Fitting a minibinder to a VapC family toxin

The surface covered by the binder is made mostly of helices and neighbouring loops, and it mixes hydrophobic, polar and acidic side chains. It belongs to a VapC family toxin of a type II toxin-antitoxin system from Aureimonas leprariae.

The target sequence is: MKLLLDTHVLVWWLYKPELLSVPARKAINSGDNRLFVSAVSAYEIAAKHRLGKWPEVAELTREFDDILVSQSITSVPIASHQARMAALFHAEHRDPFDRLLAAQALSEEFHLITRDPVFAHFGVLTIW

The starting design is a helical minibinder of 64 residues: VDRELVLAAAASDDPMLFTRQIKAVRKSGDAELMREAVEVATNPQQRAFVERQLREIERRNRRQ

Predicted starting complex, target first:
Amino acid sequence: MKLLLDTHVLVWWLYKPELLSVPARKAINSGDNRLFVSAVSAYEIAAKHRLGKWPEVAELTREFDDILVSQSITSVPIASHQARMAALFHAEHRDPFDRLLAAQALSEEFHLITRDPVFAHFGVLTIW
Amino acid sequence: VDRELVLAAAASDDPMLFTRQIKAVRKSGDAELMREAVEVATNPQQRAFVERQLREIERRNRRQ
């Protein structure tokens, strides 16, 4: 499977893996699964760190690409069609980060590793 | 580069320690230590990364 990690799942995997559910940990640790992280998550992590809202991600912010590569995680860019799709969802959910992740998961056929039930409302396949 | 720390990092489930130690071995160009790291790696995603690093060190060494 192609697995897209939501932002908090990436941070928990790297810093506090005990906070992941058993299915999420099993999926991430399977050699048969491909791991992906969106450029959306890179922005969210760096922005929250800069604003002082997430001090514990300082090393991840500085070494983001090196850490992702060392864990065999592929970075996913945001395509223009995904951005338009995210903006045009009819759902009431307003968080642009969530809408972008949902659009990427649908268009790239990712299973999203997330505990947030909102993604099922976008029609995204989720694991938790 | 501390060999014992590298091998412990390669065998661990600690992504930050793993990243720091394997990056240091890659910069050192020590193919033998990287081969040892491949042998002890248990996490499939981390093992795949160490294998790629070993191949890159070996390619560079053959060109010299």

Every structure and every effect on binding described here is computed rather than measured. Each variant is made from the working design, meaning the best binder so far, and is compared with it.

Does changing P to N at position 15 strengthen or weaken the complex with the target? It is predicted to strengthen it. In the binder's second helix, P15 rests against target L14 and Q71. N15 keeps the contact with L14, adds one with target W13 and hydrogen bonds to the W13 backbone. Its own backbone bonds to target Q71, as does binder T19. Proline cannot donate a hydrogen bond, so the gain plausibly comes from the donors that asparagine supplies. N15 is carried forward.

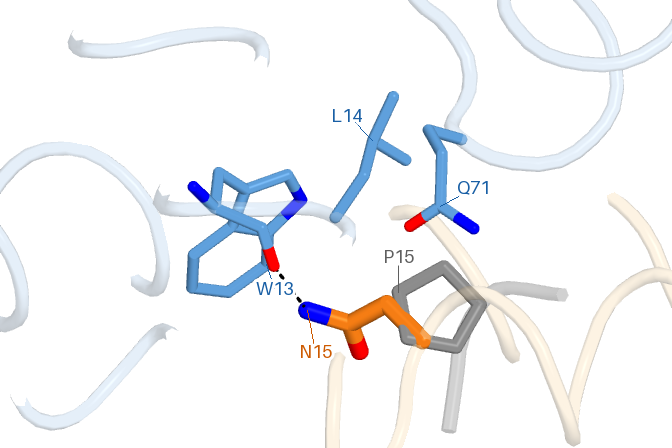
P to N at position 15, with the old side chain in gray, the new one in orange, and target W13, L14 and Q71 in blue. Only one of the repeated predictions is pictured each time, with dashes for its possible hydrogen bonds; the text counts only contacts that most of the models share.

Is it true, as a colleague thinks, that the variant with M to V at position 16 binds more poorly than the working design? Yes, predicted binding is far weaker. M16, in the second helix, lies against target L14, Y15, E59 and I67. The variant cannot be placed reliably on the target, so its contacts are unknown. Valine is short, branched and less suited to helices, and it probably cannot fill the space that flexible methionine occupies. M16 stays.

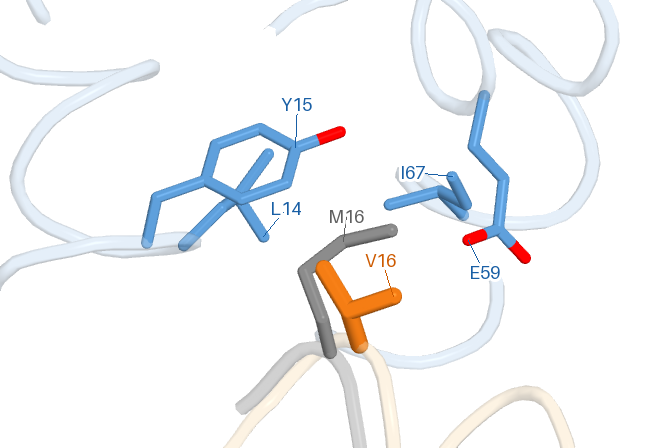
M to V at position 16, with target L14, Y15, E59 and I67.

True or false: changing F to M at position 18 strengthens binding to the target? False; modelled binding gets weaker. F18, also in the second helix, leans on target S70, whereas M18 finds no lasting partner. Binder N15 loses its bond to target Q71, and binder T19 loses its bond to target S70 and its contact with I67. New contacts from binder N43 and Q45 to target N29 do not compensate. The rigid ring may help seat the whole helix, and F18 is retained.

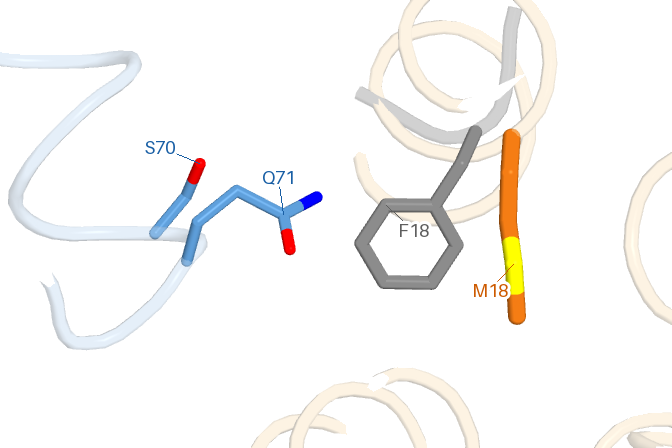
F to M at position 18, with target S70 and Q71.

Could changing D to Y at position 13 weaken the interaction? Yes, it is predicted to weaken it. D13 sits in a binder loop and only grazes target P17. The larger tyrosine merely brushes target P17 and R25, while binder P44 loses contact with target G31. The ring seems to find nowhere to bury itself, though such light contacts do not fully explain the loss. The change is dropped.

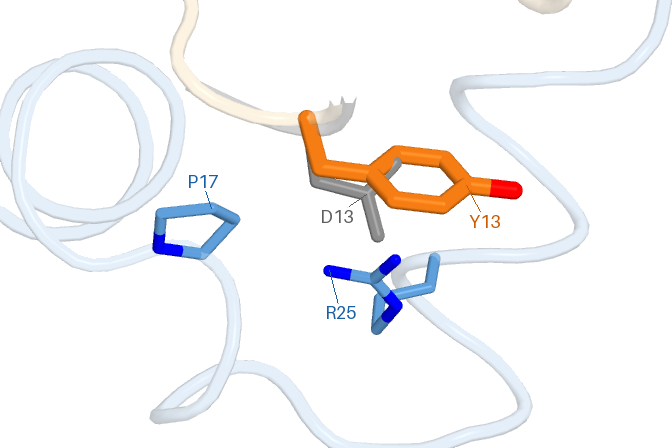
D to Y at position 13, with target P17 and R25.

What would you predict for target engagement if N to D at position 43 is combined with F to R at position 49? Engagement is expected to be much weaker. In the working design, loop residue N43 hydrogen bonds to target N29, and F49 in the fourth helix covers target V69 and S70. The variant has no trustworthy modelled position. Placing charges at these neutral contacts may be costly, but the two effects cannot be separated. Neither change is kept.

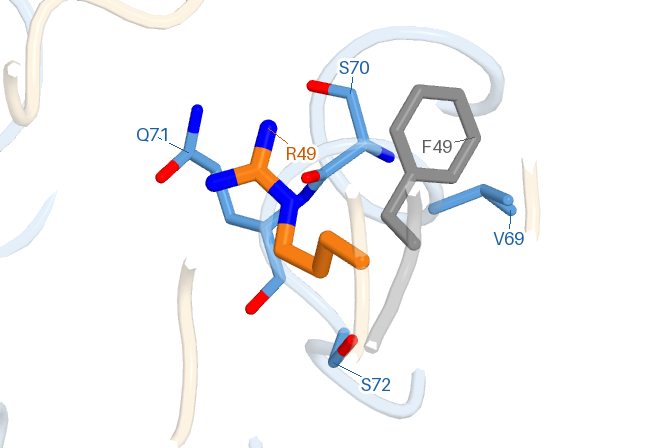
F to R at position 49, with the variant laid onto the earlier design's pose beside target V69, S70, Q71 and S72.

Should T to Y at position 19 be considered a gain-of-binding change? Yes, the computed gain is large. In the second helix, T19 touches target I67 and S70 and hydrogen bonds to S70 and Q71. Y19 gives up those bonds, spreads across target E63, D66, I67 and S70, and bonds to E63. Its broad ring probably covers this face of the target helix better than threonine can. The gain comes even though binder N15 loses its bond to target Q71 and binder K23 loses its salt bridge with target D66. Y19 joins the working design.

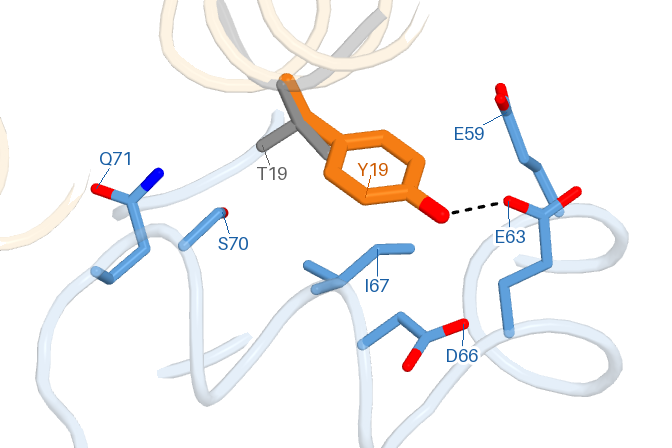
T to Y at position 19, with target residues including E63, D66, I67, S70 and Q71.

Does changing Q to R at position 45 strengthen or weaken the complex? In the prediction it does neither. Q45, in the fourth helix, hydrogen bonds to the backbone of target S30 and N33, touches L35 and S72, and bonds to S72 through its own backbone. Arginine preserves all this, adding a bond to the backbone of target I28 and contact with Q71. Binder N15 and R20 also gain contacts, but binder N43, P44 and R52 lose their links to target N29, G31 and S72, respectively. The gains and losses appear to cancel, and Q45 stays.

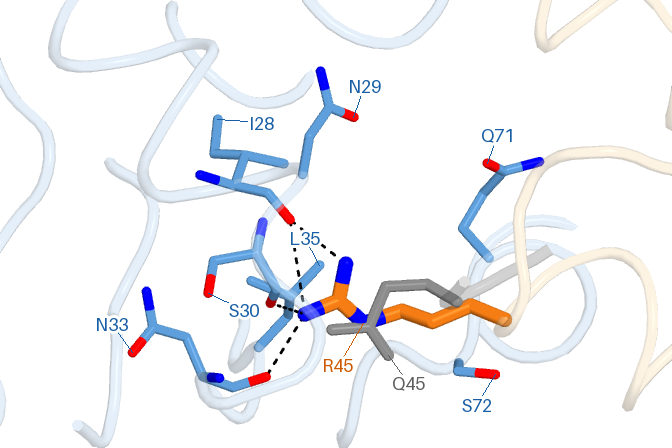
Q to R at position 45, with target residues including I28, S30, N33, L35 and S72.

A colleague suspects that N to D at position 15, together with Q to W at position 45, gives poorer binding. Is that so? Yes, the variant is predicted to bind far more poorly, and no dependable arrangement of the complex emerges. Binder N15 bonds to the target backbone at W13, and binder Q45 does so at S30 and N33. An aspartate side chain cannot normally donate such bonds, and tryptophan is bulky and has less to donate than glutamine. Either change could be responsible, and both are discarded.

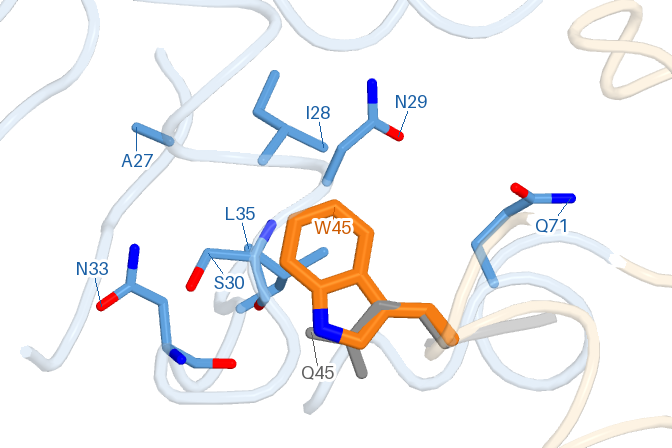
Q to W at position 45, with the variant laid onto the earlier design's pose near target I28, N29, S30, N33 and L35.

True or false: L to A at position 17, made with A to T at position 41, strengthens binding? True, predicted binding improves. Position 17 is in the second helix and position 41 is in a loop, and neither makes consistent contact with the target before or after. Binder Q45 stops resting against target S72, and binder R52 loses its bond to that residue, so the contacts do not explain the gain. An effect on the binder's own shape is possible, but neither change can take the credit alone. Both are carried forward.

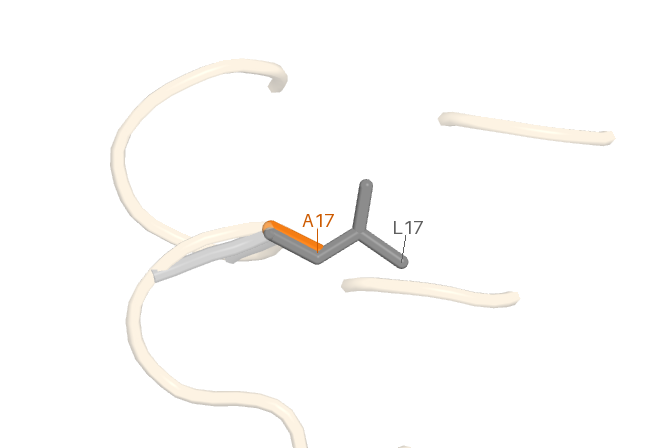
L to A at position 17, with no target residue close enough to be drawn.

Could changing Q to R at position 46 weaken the interaction? Yes, it is expected to. Q46, in the fourth helix, both touches target Q71 and hydrogen bonds to it. R46 still touches Q71 but makes no bond. Binder N15 and Q45 gain contact with target Q71 and S72, respectively, yet the pairing of the two glutamine amides seems to be worth more. Q46 is retained.

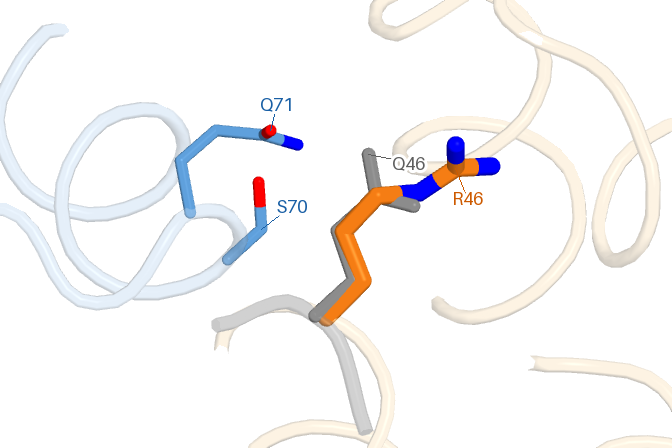
Q to R at position 46, with target S70 and Q71.

What consequence would you predict for F to Y at position 49? Modelled engagement is about the same. Either ring lies over target V69 and S70, and binder Q45 regains contact with target S72. The added hydroxyl makes no hydrogen bond to the target, which suggests that the ring does the work. The working design keeps F49.

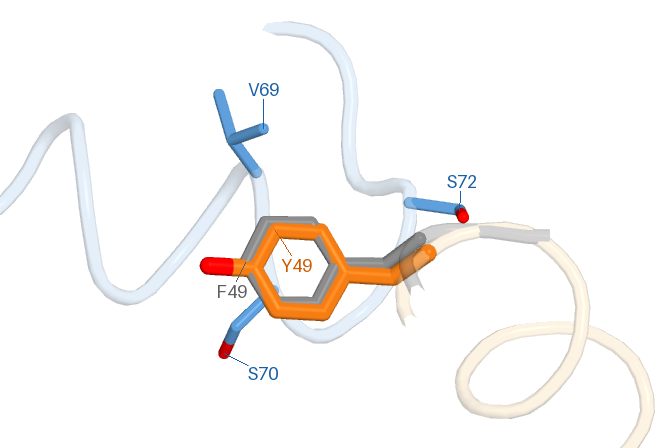
F to Y at position 49, with target V69, S70 and S72.

Should the variant with A to L at position 24 and F to Y at position 49 count as a gain of binding? No, it is predicted to be neutral. Position 24 lies in the second helix, but neither alanine nor leucine holds on to the target from there. Y49 again takes the place of phenylalanine against target V69 and S70. The extra hydrophobic bulk of leucine apparently adds nothing to the interface, and neither change is adopted.

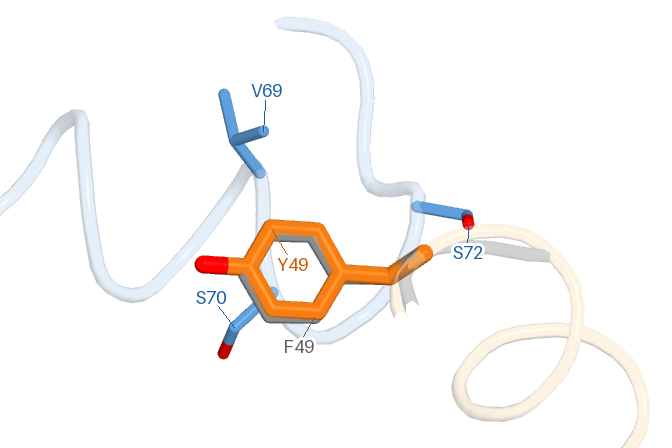
F to Y at position 49 in this variant, beside target V69, S70 and S72.

Does changing Y to F at position 19 strengthen or weaken the complex? Neither, as computed binding is similar. Without the hydroxyl, F19 loses the hydrogen bond to target E63 and the contact with S70, but it still lies across target E63, D66 and I67. This suggests that the earlier gain over threonine comes mainly from the aromatic ring. Y19 remains in the working design.

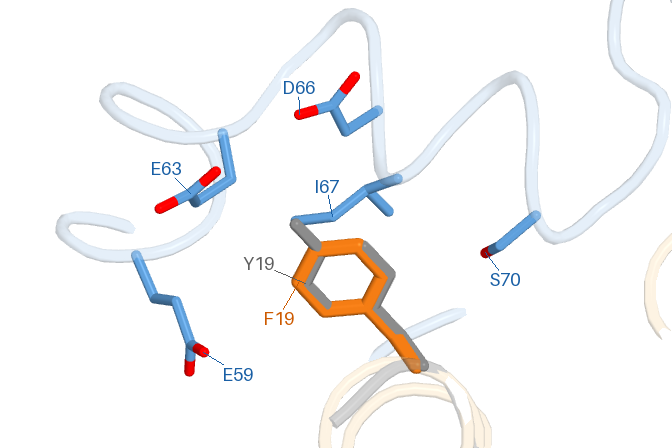
Y to F at position 19, with target E59, E63, D66, I67 and S70.

Is a colleague correct to expect poorer binding from F to Y at position 49 combined with E to R at position 51? No, predicted binding is comparable. Y49 keeps the contacts with target V69 and S70. Position 51, in the fourth helix, has no regular target partner with either charge, which may be why the reversal is tolerated. Binder M16 gains a backbone hydrogen bond with target L14, while binder Y19 loses contact with target S70. The working design is unchanged.

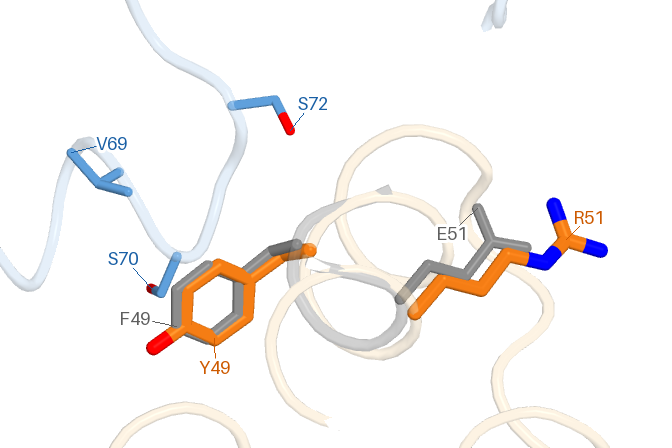
F to Y at position 49 and E to R at position 51, with target V69, S70 and S72.

True or false: E to D at position 4, together with F to Y at position 49, strengthens binding? False; modelled binding is essentially unchanged. Position 4 is in the first helix, where neither acidic side chain engages the target, and Y49 again covers target V69 and S70. Binder R20 gains contact with target E59 as binder Y19 loses it with target S70, with no evident net effect. Neither change is kept.

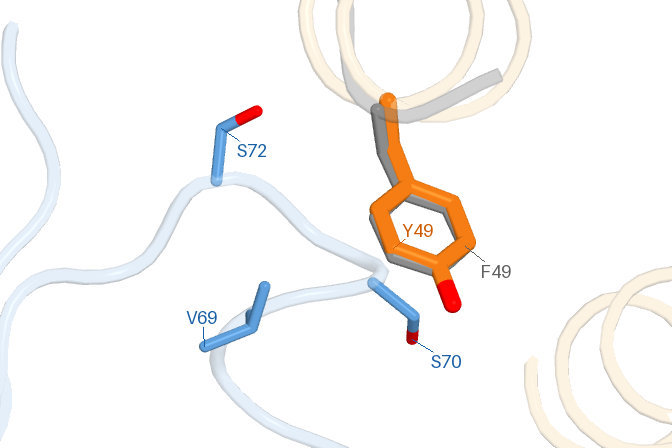
F to Y at position 49, shown against target V69, S70 and S72.

Could M to V at position 16 weaken the interaction now that the working design carries A17, Y19 and T41? Yes, the predicted loss is again large. This time the contacts can be read: V16 still meets target L14 and Y15 but no longer reaches E59 or I67. Renewed contact between binder Q45 and target S72 does not make up for it. Methionine's length appears to let it bridge separate helices of the target, and M16 stays.

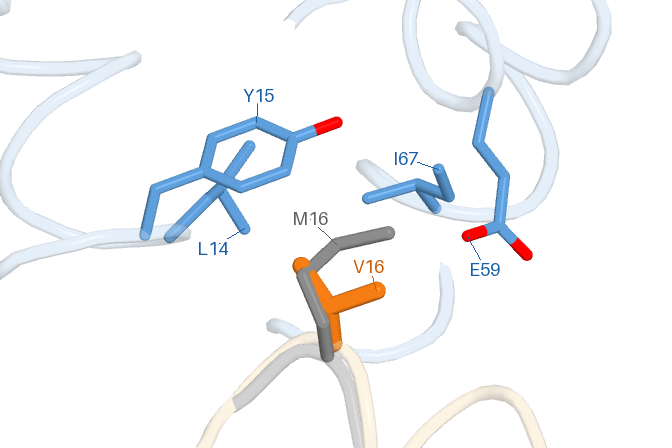
M to V at position 16, shown with target L14, Y15, E59 and I67.

The best design overall carries P to N at position 15, L to A at position 17, T to Y at position 19 and A to T at position 41. It is predicted to bind far better than the starting design, and its interface is modelled with confidence.

Its sequence is: VDRELVLAAAASDDNMAFYRQIKAVRKSGDAELMREAVEVTTNPQQRAFVERQLREIERRNRRQ

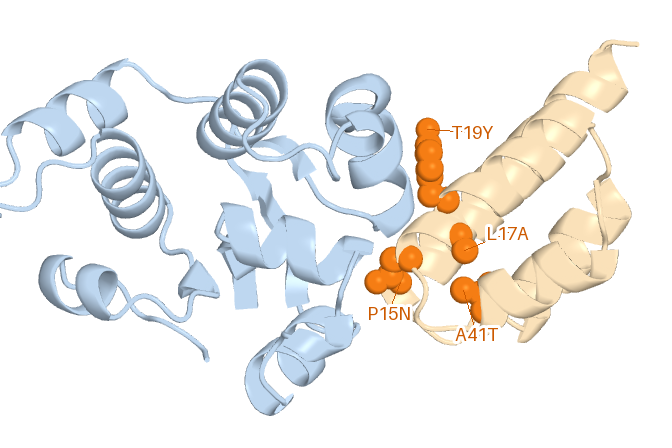
The whole final complex, with the target in pale blue, the binder in pale orange and the side chains that differ from the start as orange spheres.

The predictions favor a binder that meets this target with its second and fourth helices. In the second helix, they favor asparagine at position 15 to bond with the backbone of target W13, and long, flexible methionine at 16 to reach from target L14 to I67. Aromatic rings suit position 18, against target S70, and position 19, where tyrosine or phenylalanine covers target E63, D66 and I67. Binder R20 and K23 form salt bridges with target E59 and E63, though no variant tests them. Binder A17 and T41 are favored as a pair, for reasons the contacts do not reveal.

In the fourth helix, the predictions favor a flexible hydrogen bond donor, glutamine or arginine, at position 45, facing the target backbone at S30 and N33. They also favor glutamine at 46 to bond with target Q71, and phenylalanine or tyrosine at 49 over target V69 and S70. They argue against valine at 16, methionine at 18, tyrosine at 13 and arginine at 46, and against pairing binder D43 with R49 or D15 with W45.